# Fitting a nanobody to a charged, mostly helical surface

A protein surface that mixes acidic and basic side chains poses an awkward problem. A charge placed to attract one residue may repel its neighbor, and a hydrophobic group reaching for a leucine may strip water from a nearby carboxylate. This site on a DUF3795 domain-containing protein was such a surface, spread over helices and the loops beside them.

Target sequence: MNKKSPIKPILIAYCGMNCAICFGYLRKKNKCPGCRSRKNISKPNSCYKCKIVVCSKRNTNGYKFCFSCGRHCLRLKQLDKRYRTKYNMSMLENLADIKRLGIKKFVKNEIKRWTCKKCGGTICVHKKYCYSCGK

Starting nanobody: EVQLVESGGGLVQPGGSLRLSCVGSGRGLSYYRMGWYRQAPGQEPEFLARIGFNGFTDYADSVKGRFTISRDLAKSTVYLQMDYLKPEDTAVYYCNAEDVYEGSNAWGQGTQVTVSS

The two are predicted to dock like this:
């Protein structure tokens, strides 16, 4: 029972991004509602018309995650490369884990990976420190 | 294409330890998700341990607390430290390199581990 952790299945995006560790979700003002929300206000500019969120193939087939599509589209590959390079995190590795382990076990692992050992807050992937205590 | 060679297997008594090595060549290991599997005769391969490109690890429940995966990227090597070995750990152990970007896998030829009195 991690009542303090914001990391929940609904915040794990179609692409494998953990929205709960995004600065847009963690900040106090203008909080991003997560990629699965249809509310676009407070989303970063690059997220408004994300090709993955609006993908007709995914939506028409009801896929919960991009791993069900069977191939990695250019947008997903580009997003993964940027996050590997800039933020030391991989959407593709997350997708592979979700497929193998299921969403519940994946979220349990993410809580362990991204919970600050000092204060129990959440480490922000974009800032590489805990948003609660600054460490 | 990466090529993988395992080593460090052998005969060990119950309760003993071994350290397996997996050396990669052809491409550096930094972008691969590396893993260890084992296979006993007549059985499907069993996942044991995995280390992601950023160092996060994952273990099968059967070996959690006894086995430790690690790597040395400068030496293009992945390790499996195996402690408190049991006869049930007897198998051929395989190293795996997963390119999650392309969805492909490379496998080593395996190294035999035998745990017996």
């Amino acid at each position: 029972m991690n009542k303090k952790s914001p990391i929940k299945p609904i915040l794990i995006a179609y692409c494998g991004m953990n929205c709960a560790i995004c600065f847009g979700y963690l900040r106090k003002k203008n909080k991003c509602p997560g990629c699965r929300s249809r509310k676009n206000i407070s989303k970063p500019n690059s997220c408004y018309k994300c090709k993955i969120v609006v993908c007709s193939k995914r939506n028409t087939n009801g896929y919960k995650f991009c791993f069900s599509c069977g191939r990695h589209c250019l947008r997903l590959k580009q997003l993964d490369k940027r996050y590997r390079t800039k933020y030391n995190m991989s959407m593709l590795e997350n997708l592979a884990d979700i497929k193998r382990l299921g969403i519940k076990k994946f979220v349990k692992n993410e809580i362990k990976r991204w919970t600050c050992k000092k204060c129990g807050g959440t480490i922000c992937v974009h800032k590489k420190y805990c948003y609660s205590c600054g460490k | 294409e990466v090529q993988l060679v395992e080593s460090g297997g052998g005969l060990v008594q119950p309760g003993g330890s071994l350290r397996l090595s997996c050396v990669g060549s052809g491409r550096g290991l930094s972008y691969y998700r590396m893993g260890w599997y084992r296979q006993a005769p007549g059985q499907e391969p069993e996942f044991l341990a995995r280390i992601g490109f950023n160092g996060f690890t994952d273990y099968a429940d059967s070996v959690k607390g006894r086995f430790t995966i690690s790597r040395d990227l400068a030496k293009s090597t992945v390790y499996l430290q195996m402690d408190y070995l049991k006869p049930e750990d007897t198998a051929v152990y395989y190293c795996n390199a997963e390119d999650v970007y392309e969805g492909s896998n490379a496998w080593g030829q395996g190294t035999q581990v035998t745990v017996s009195s």

Every structure and outcome here reflects a computer model's picture of the interface, and none was measured in a lab. A script chose the mutations, making each variant from the working design, the best one so far. Residues are numbered sequentially along each chain, not by an antibody scheme.

## CDR2 and the target loop around Asn88

The first variant changed glycine 52 to methionine and aspartate 58 to glycine, both in CDR2, the nanobody's second binding loop. Gly52 had grazed target Glu93, and Asp58 had brushed target Leu101 and Asn109. The calculation strongly disfavored the pair and could not place the nanobody reliably. Such faint original contacts did not explain the loss.

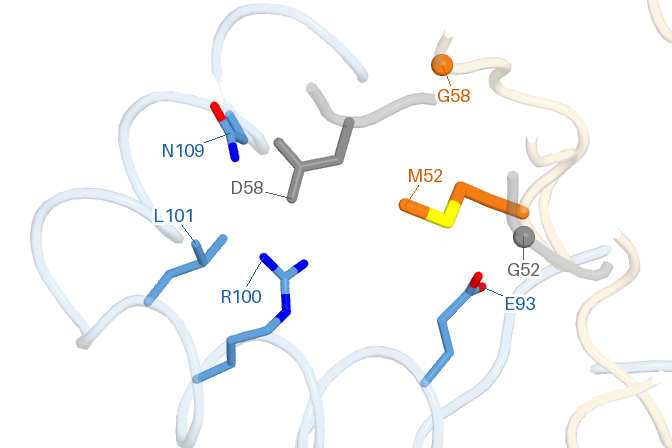
Glycine 52 to methionine and aspartate 58 to glycine, with old side chains in gray, new ones in orange, and target Glu93, Arg100, Leu101 and Asn109 in blue. Here and below, any dashes link polar atoms that lie close in one sampled model; the discussion ignores those that don't recur across predictions.

Next came phenylalanine 53 to tryptophan and threonine 57 to isoleucine. Phe53 had nestled among target Arg84, Asn88, Met89, Ser90 and Glu93, its backbone hydrogen bonding to Glu93, while Thr57 had skimmed target Arg113. The change was predicted to be very damaging. No dependable complex emerged, perhaps because the larger indole overfilled a close-fitting site.

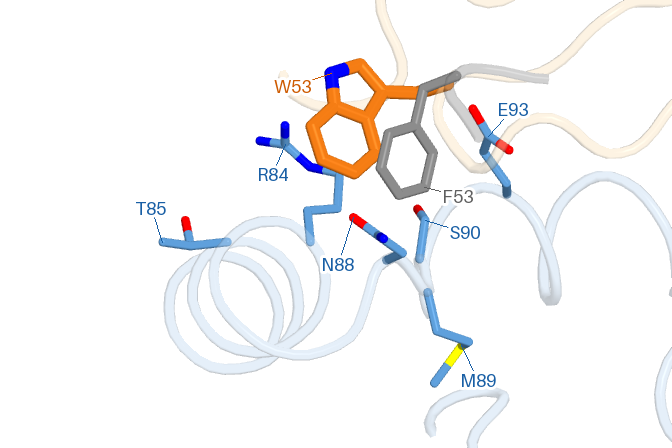
Phenylalanine 53 to tryptophan among target Arg84, Asn88, Met89, Ser90 and Glu93.

## The span from target His72 to Trp114

One variant combined phenylalanine 56 to serine, valine 100 to glycine and tyrosine 101 to lysine. Phe56 had rested against target Arg113 and Trp114. In CDR3, Val100 had met target Leu92 and Glu93, Tyr101 had met target Lys77 and Leu92, and both had made backbone hydrogen bonds to target His72. The result was expected to be a much weaker binder. Losing nonpolar surface in two loops may explain why it found no clear position.

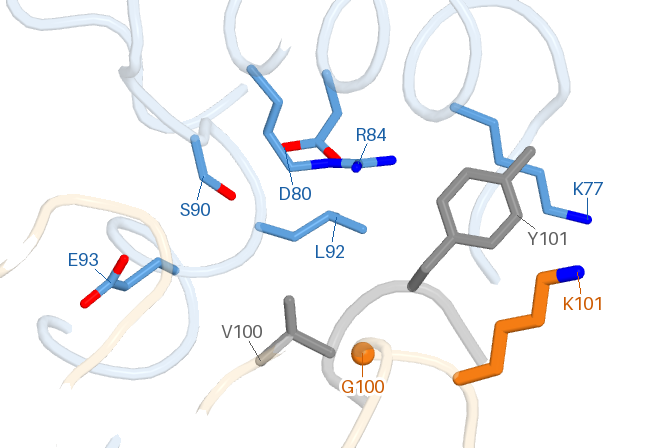
Tyrosine 101 to lysine and valine 100 to glycine near target Lys77, Leu92 and Glu93.

Arginine 33 to lysine, in CDR1, came with phenylalanine 56 to alanine and aspartate 58 to glutamate. Arg33 had formed a salt bridge with target Asp97 and a hydrogen bond to the backbone of target Glu93. This set was predicted to be very harmful, leaving the docking uncertain. Charges were preserved, so altered side-chain reach or the missing ring probably mattered.

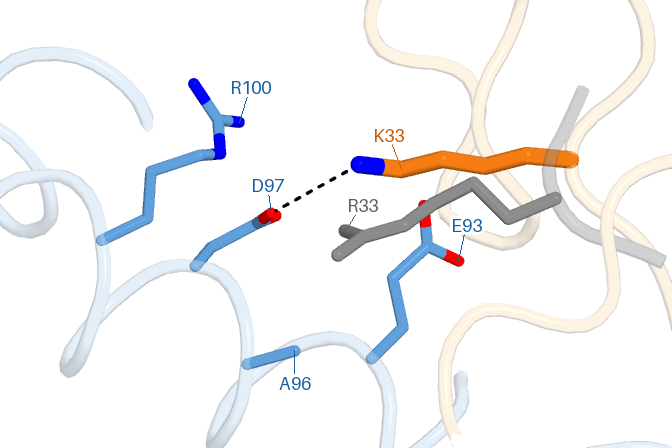
Arginine 33 to lysine beside target Glu93, Ala96, Asp97 and Arg100.

Aspartate 58 to threonine and tyrosine 101 to tryptophan altered a marginal contact and the ring beside target Lys77 and Leu92. The pair was heavily disfavored by the calculation. With no trustworthy structure, crowding by the indole remained only a guess.

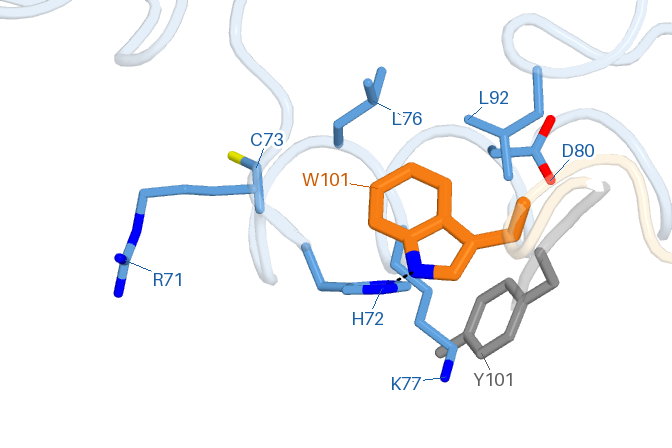
Tyrosine 101 to tryptophan near target His72, Lys77, Asp80 and Leu92.

Another variant made arginine 50 to glutamate, valine 100 to tryptophan and tyrosine 101 to lysine. Arg50 had pressed against target Arg100 despite their shared charge, and the other two had touched target Leu92. The combination was predicted to be severely damaging, with no settled arrangement. Disruption in CDR3 may have outweighed any benefit of reversing the charge.

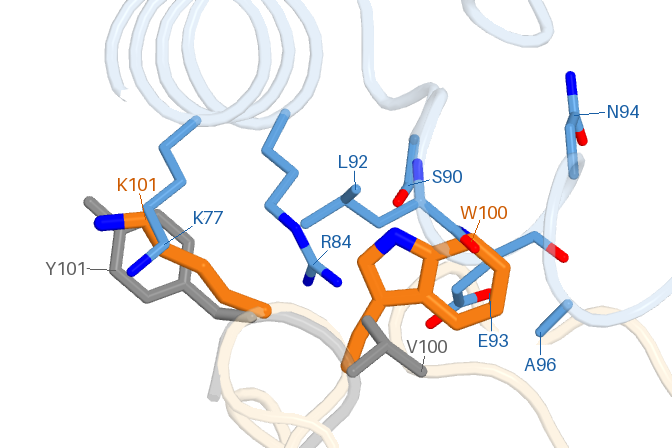
Valine 100 to tryptophan and tyrosine 101 to lysine, laid onto the earlier design's pose near target Lys77, Leu92 and Glu93.

Asparagine 54 to histidine was paired with phenylalanine 56 to serine. Asn54 had hydrogen bonded to the backbone of target Asn88, while Phe56 had covered target Arg113 and Trp114. A far weaker binder was expected, and its placement was unresolved. Histidine may not have reproduced the amide's geometry, and serine offered no flat face for stacking.

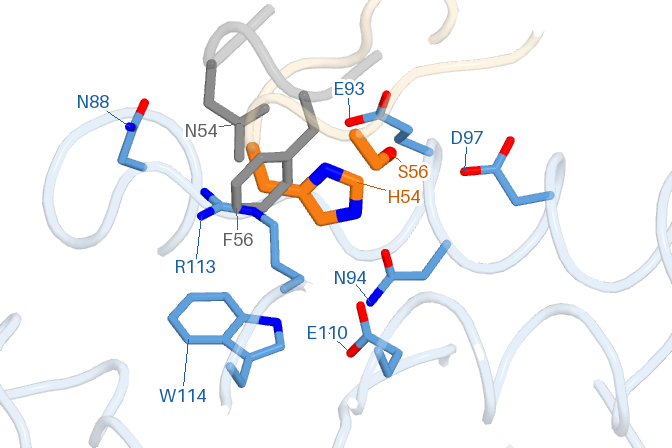
Asparagine 54 to histidine and phenylalanine 56 to serine with target Asn88, Arg113 and Trp114.

Phenylalanine 56 to tyrosine and tyrosine 101 to phenylalanine added a hydroxyl to the ring by target Trp114 and removed one from the ring by target Lys77. The calculation sharply disfavored this exchange. It gave no credible complex, and the original contacts did not explain such sensitivity.

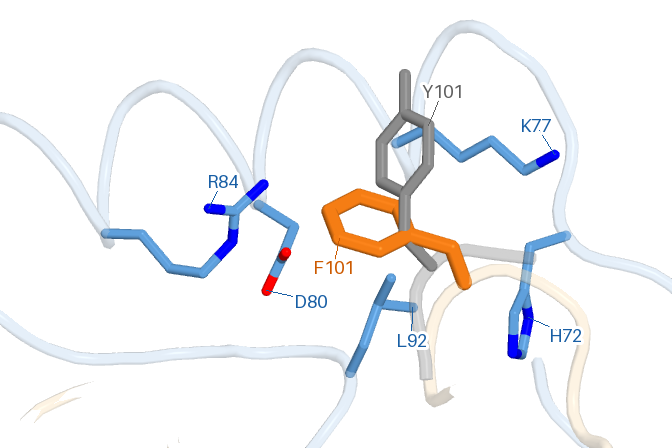
Tyrosine 101 to phenylalanine beside target His72, Lys77, Asp80 and Leu92.

## CDR1 and its neighbors around target Arg84 and Asp97

Tyrosine 31 to phenylalanine accompanied arginine 50 to lysine. Tyr31 had only just reached target Arg84, and Arg50 had lain against target Arg100. These mutations were predicted to be very harmful, and the binding mode became unclear. Arginines can stack their flat guanidinium groups despite like charge, an arrangement lysine may have been unable to copy.

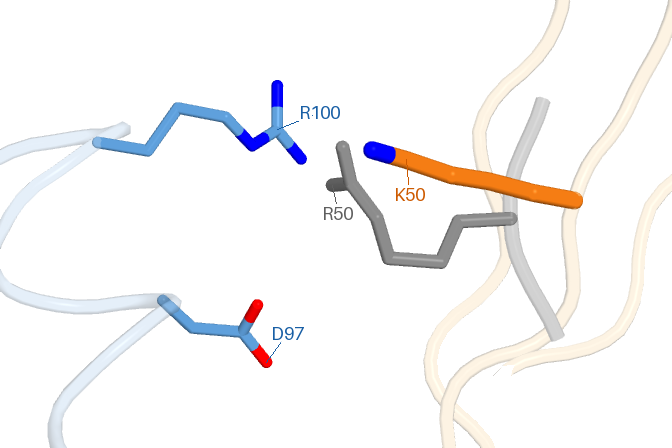
Arginine 50 to lysine next to target Asp97 and Arg100.

The next variant carried arginine 33 to serine, phenylalanine 56 to tyrosine and glutamate 102 to tyrosine. Arg33 had paired with target Asp97, Phe56 had met target Arg113 and Trp114, and Glu102 had grazed target Lys77. It was expected to bind much more weakly and could not be positioned with confidence. Tyr56 was a plausible suspect, having also appeared in an earlier disfavored variant.

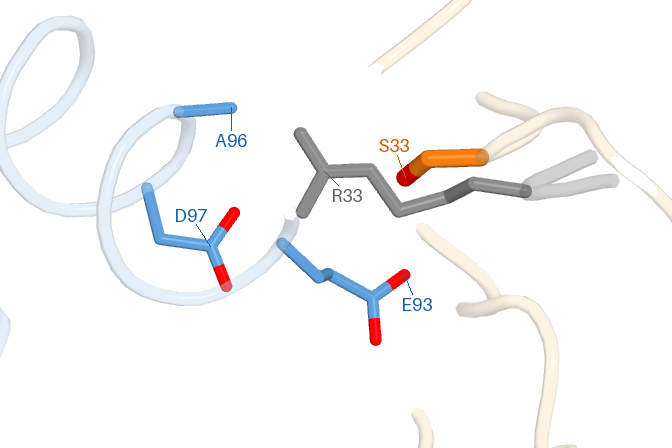
Arginine 33 to serine beside target Glu93, Ala96 and Asp97.

Tyrosine 31 to lysine and phenylalanine 53 to methionine replaced two rings near target Arg84, the first in light contact and the second closely surrounded. The predicted damage was large, and no reliable interface remained. Flexible methionine probably substituted poorly for the flat phenyl ring.

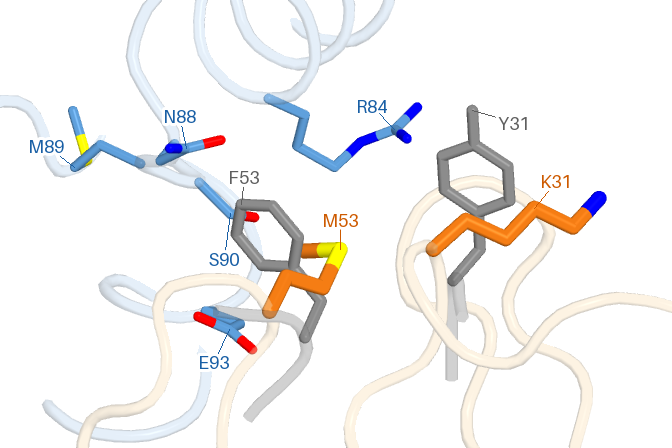
Phenylalanine 53 to methionine and tyrosine 31 to lysine near target Arg84, Asn88, Met89 and Glu93.

Phenylalanine 56 to aspartate and tyrosine 101 to leucine replaced the rings against target Trp114 and Leu92, respectively. This variant was strongly disfavored by the calculation, with its orientation left in doubt. Aspartate could in principle attract target Arg113, but likely could not replace the aromatic contact.

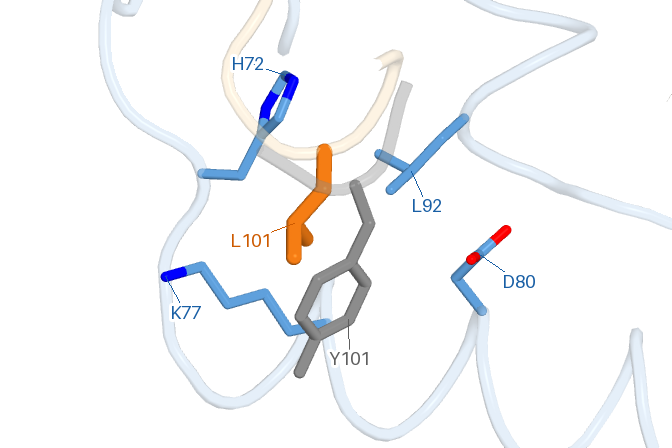
Tyrosine 101 to leucine near target His72, Lys77, Asp80 and Leu92.

Tyrosine 31 to arginine came with tyrosine 101 to arginine. Tyr31 had brushed target Arg84, while Tyr101 had engaged target His72, Lys77 and Leu92. The pair was predicted to be advantageous, and this variant replaced the starting nanobody as the working design.

Arg31 still only skimmed target Arg84. Arg101 gave up target His72 and Lys77, kept Leu92 and lay against the like-charged Arg84. These contacts did not readily explain the gain, although arginine stacking may have contributed.

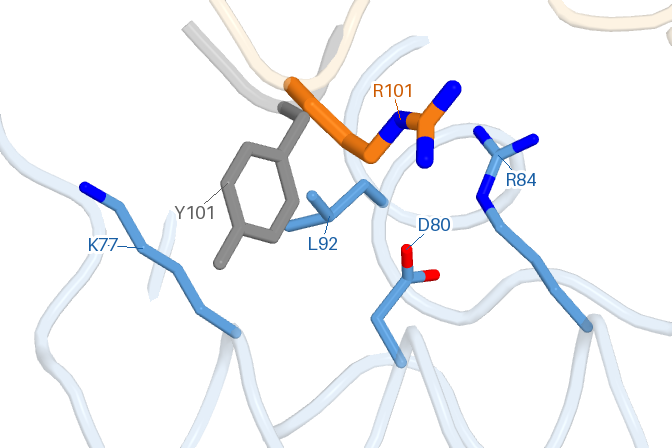
Tyrosine 101 to arginine among target Lys77, Asp80, Arg84 and Leu92.

On that background came arginine 33 to serine and glutamate 102 to arginine. Arg33 had held target Glu93 and Asp97 but also sat near target Arg100, while Glu102 had no steady partner. The calculation favored the variant, and both mutations were carried forward.

Ser33 kept just a trace of contact with target Glu93, and Arg102 found no lasting partner. Elsewhere, binder Asp58 settled against target Leu101, while target Lys105 gained a hydrogen bond with the backbone of binder Tyr59 and a salt bridge with framework Asp61. Removing a bulky positive group may have let this side of the nanobody sit closer.

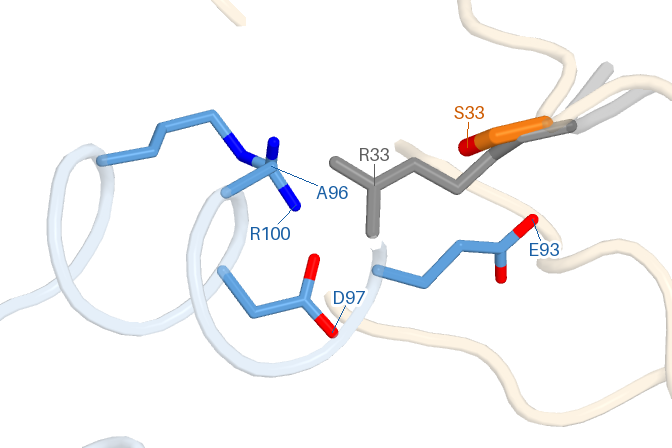
Arginine 33 to serine with target Glu93, Ala96, Asp97 and Arg100.

## CDR2 along target Glu93 to Lys105

Tyrosine 32 to serine, glycine 52 to arginine and aspartate 58 to tyrosine were tried together. Tyr32 and Gly52 had each grazed target Glu93. Asp58 had by now formed a salt bridge with target Arg100 and touched Leu101, but lay near the like-charged Asp97. The set was predicted to be helpful, and all three joined the working design.

Arg52 formed salt bridges with target Glu93 and Asp97 and hydrogen bonds to Asn94 and the Ser90 backbone, though it approached target Arg113. Tyr58 hydrogen bonded to target Asp97 and Arg100 and leaned on Leu101. Ser32 stayed peripheral, and binder Arg101 lost contact with target Leu92. The likely benefit was giving the acidic patch a positive partner while removing a competing carboxylate, though neither mutation was isolated.

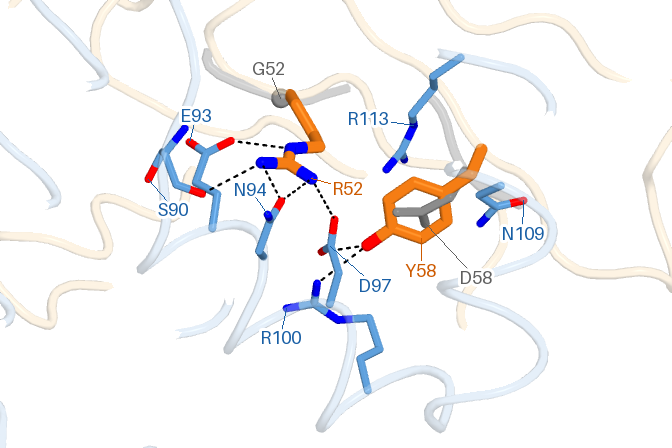
Aspartate 58 to tyrosine and glycine 52 to arginine with target Ser90, Glu93, Asn94, Asp97 and Arg100.

Arginine 50 to aspartate and tyrosine 59 to aspartate followed. Arg50 had rested on target Arg100, and the Tyr59 backbone had bonded to target Lys105. The variant was expected to be a far weaker binder and was dropped.

Asp50 made a salt bridge with target Arg100 but also neared target Asp97, and Asp59 had no steady contact. Despite some gains elsewhere, binder Arg52 and Phe53 lost contact with target Ser90, and Phe53 lost its backbone bond to target Glu93. The new charges seemingly traded one repulsion for another and shifted CDR2.

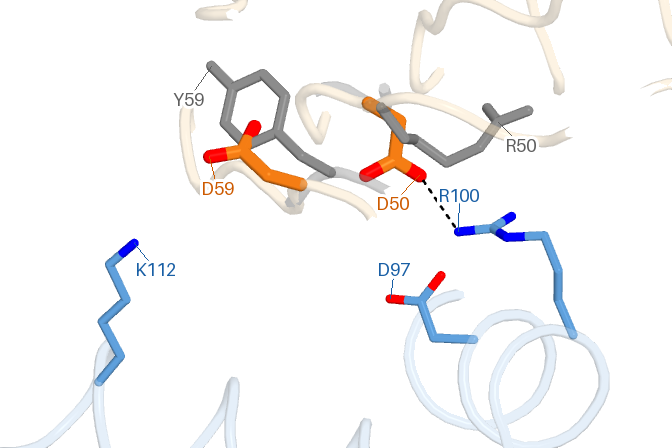
Arginine 50 to aspartate and tyrosine 59 to aspartate with target Asp97, Arg100 and Lys112.

Tyrosine 58 to glycine and tyrosine 59 to proline changed the residues that had bonded to target Asp97, Arg100 and Lys105. This was predicted to be harmful, and the working design stood. Gly58 merely brushed target Asn109, and Pro59, lacking a backbone NH, scarcely reached Lys105. New contacts, including binder Phe47 against target Leu101, apparently did not repay the lost hydrogen bonds, among them the one from binder Phe53 to target Glu93.

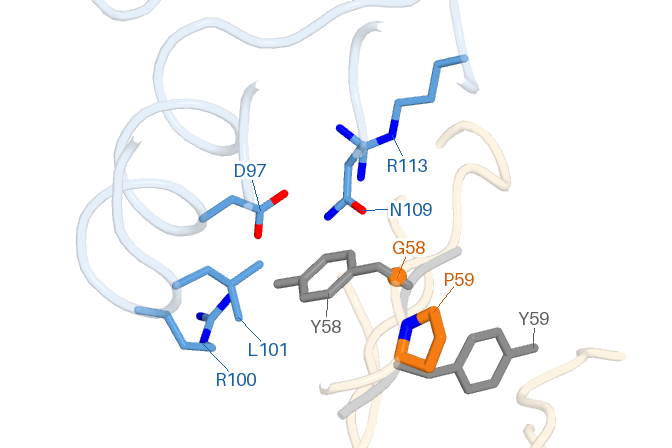
Tyrosine 58 to glycine and tyrosine 59 to proline near target Asp97, Arg100, Leu101 and Asn109.

Another variant made arginine 52 to leucine, asparagine 54 to aspartate and tyrosine 58 to tryptophan. Arg52 had bridged target Glu93 and Asp97, Asn54 had bonded to the target's Asn88 backbone, and Tyr58 had linked target Asp97 and Arg100. The calculation strongly disfavored it, and it was not kept. No convincing complex formed, plausibly because leucine lacked the charge, aspartate the amide donor and tryptophan the hydroxyl.

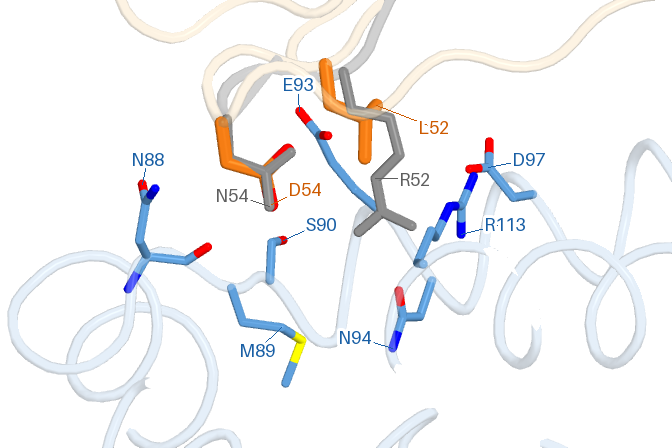
Arginine 52 to leucine and asparagine 54 to aspartate, laid onto the earlier design's pose near target Asn88, Glu93 and Asp97.

## The whole interface

The best design carried tyrosine 31 to arginine, tyrosine 32 to serine, arginine 33 to serine, glycine 52 to arginine, aspartate 58 to tyrosine, tyrosine 101 to arginine and glutamate 102 to arginine. Its interface was confidently modelled, and it was expected to be a much stronger binder than the starting nanobody.

Final sequence: EVQLVESGGGLVQPGGSLRLSCVGSGRGLSRSSMGWYRQAPGQEPEFLARIRFNGFTYYADSVKGRFTISRDLAKSTVYLQMDYLKPEDTAVYYCNAEDVRRGSNAWGQGTQVTVSS

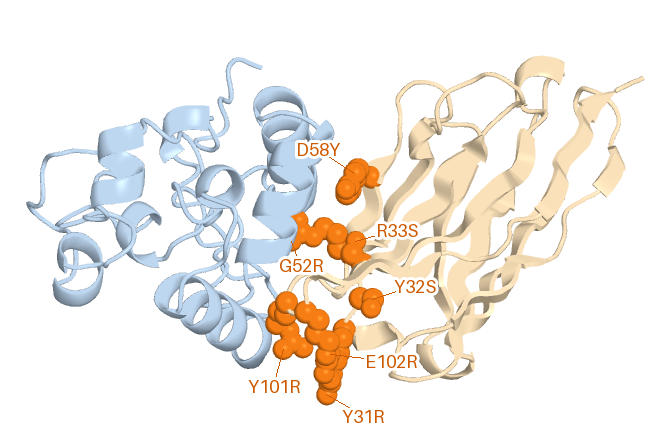
The final complex, with the target in pale blue, the binder in pale orange and side chains that differ from the start as orange spheres.

Because mutations always came in groups, the preferences at single positions remained inferences. The predictions favored an interface carried by CDR2, with arginine at binder position 52 for target Glu93 and Asp97, and tyrosine at 58 to bond with both target Asp97 and Arg100. They also favored keeping phenylalanine at 53 and 56 for close aromatic contact, and asparagine at 54 for the target backbone. Around that core, the binder's Tyr59 backbone and Asp61 held target Lys105, its Arg50 and Glu98 met target Arg100, its Val100 covered target Leu92, and its Arg101 lay against target Arg84.

The predictions disfavored every variant that replaced binder Arg50, Phe53, Asn54, Phe56, Tyr59 or Val100, even when the replacement was chemically similar. They also argued against choosing a charge for one target residue alone, since on this surface a residue of the opposite charge often sat close by.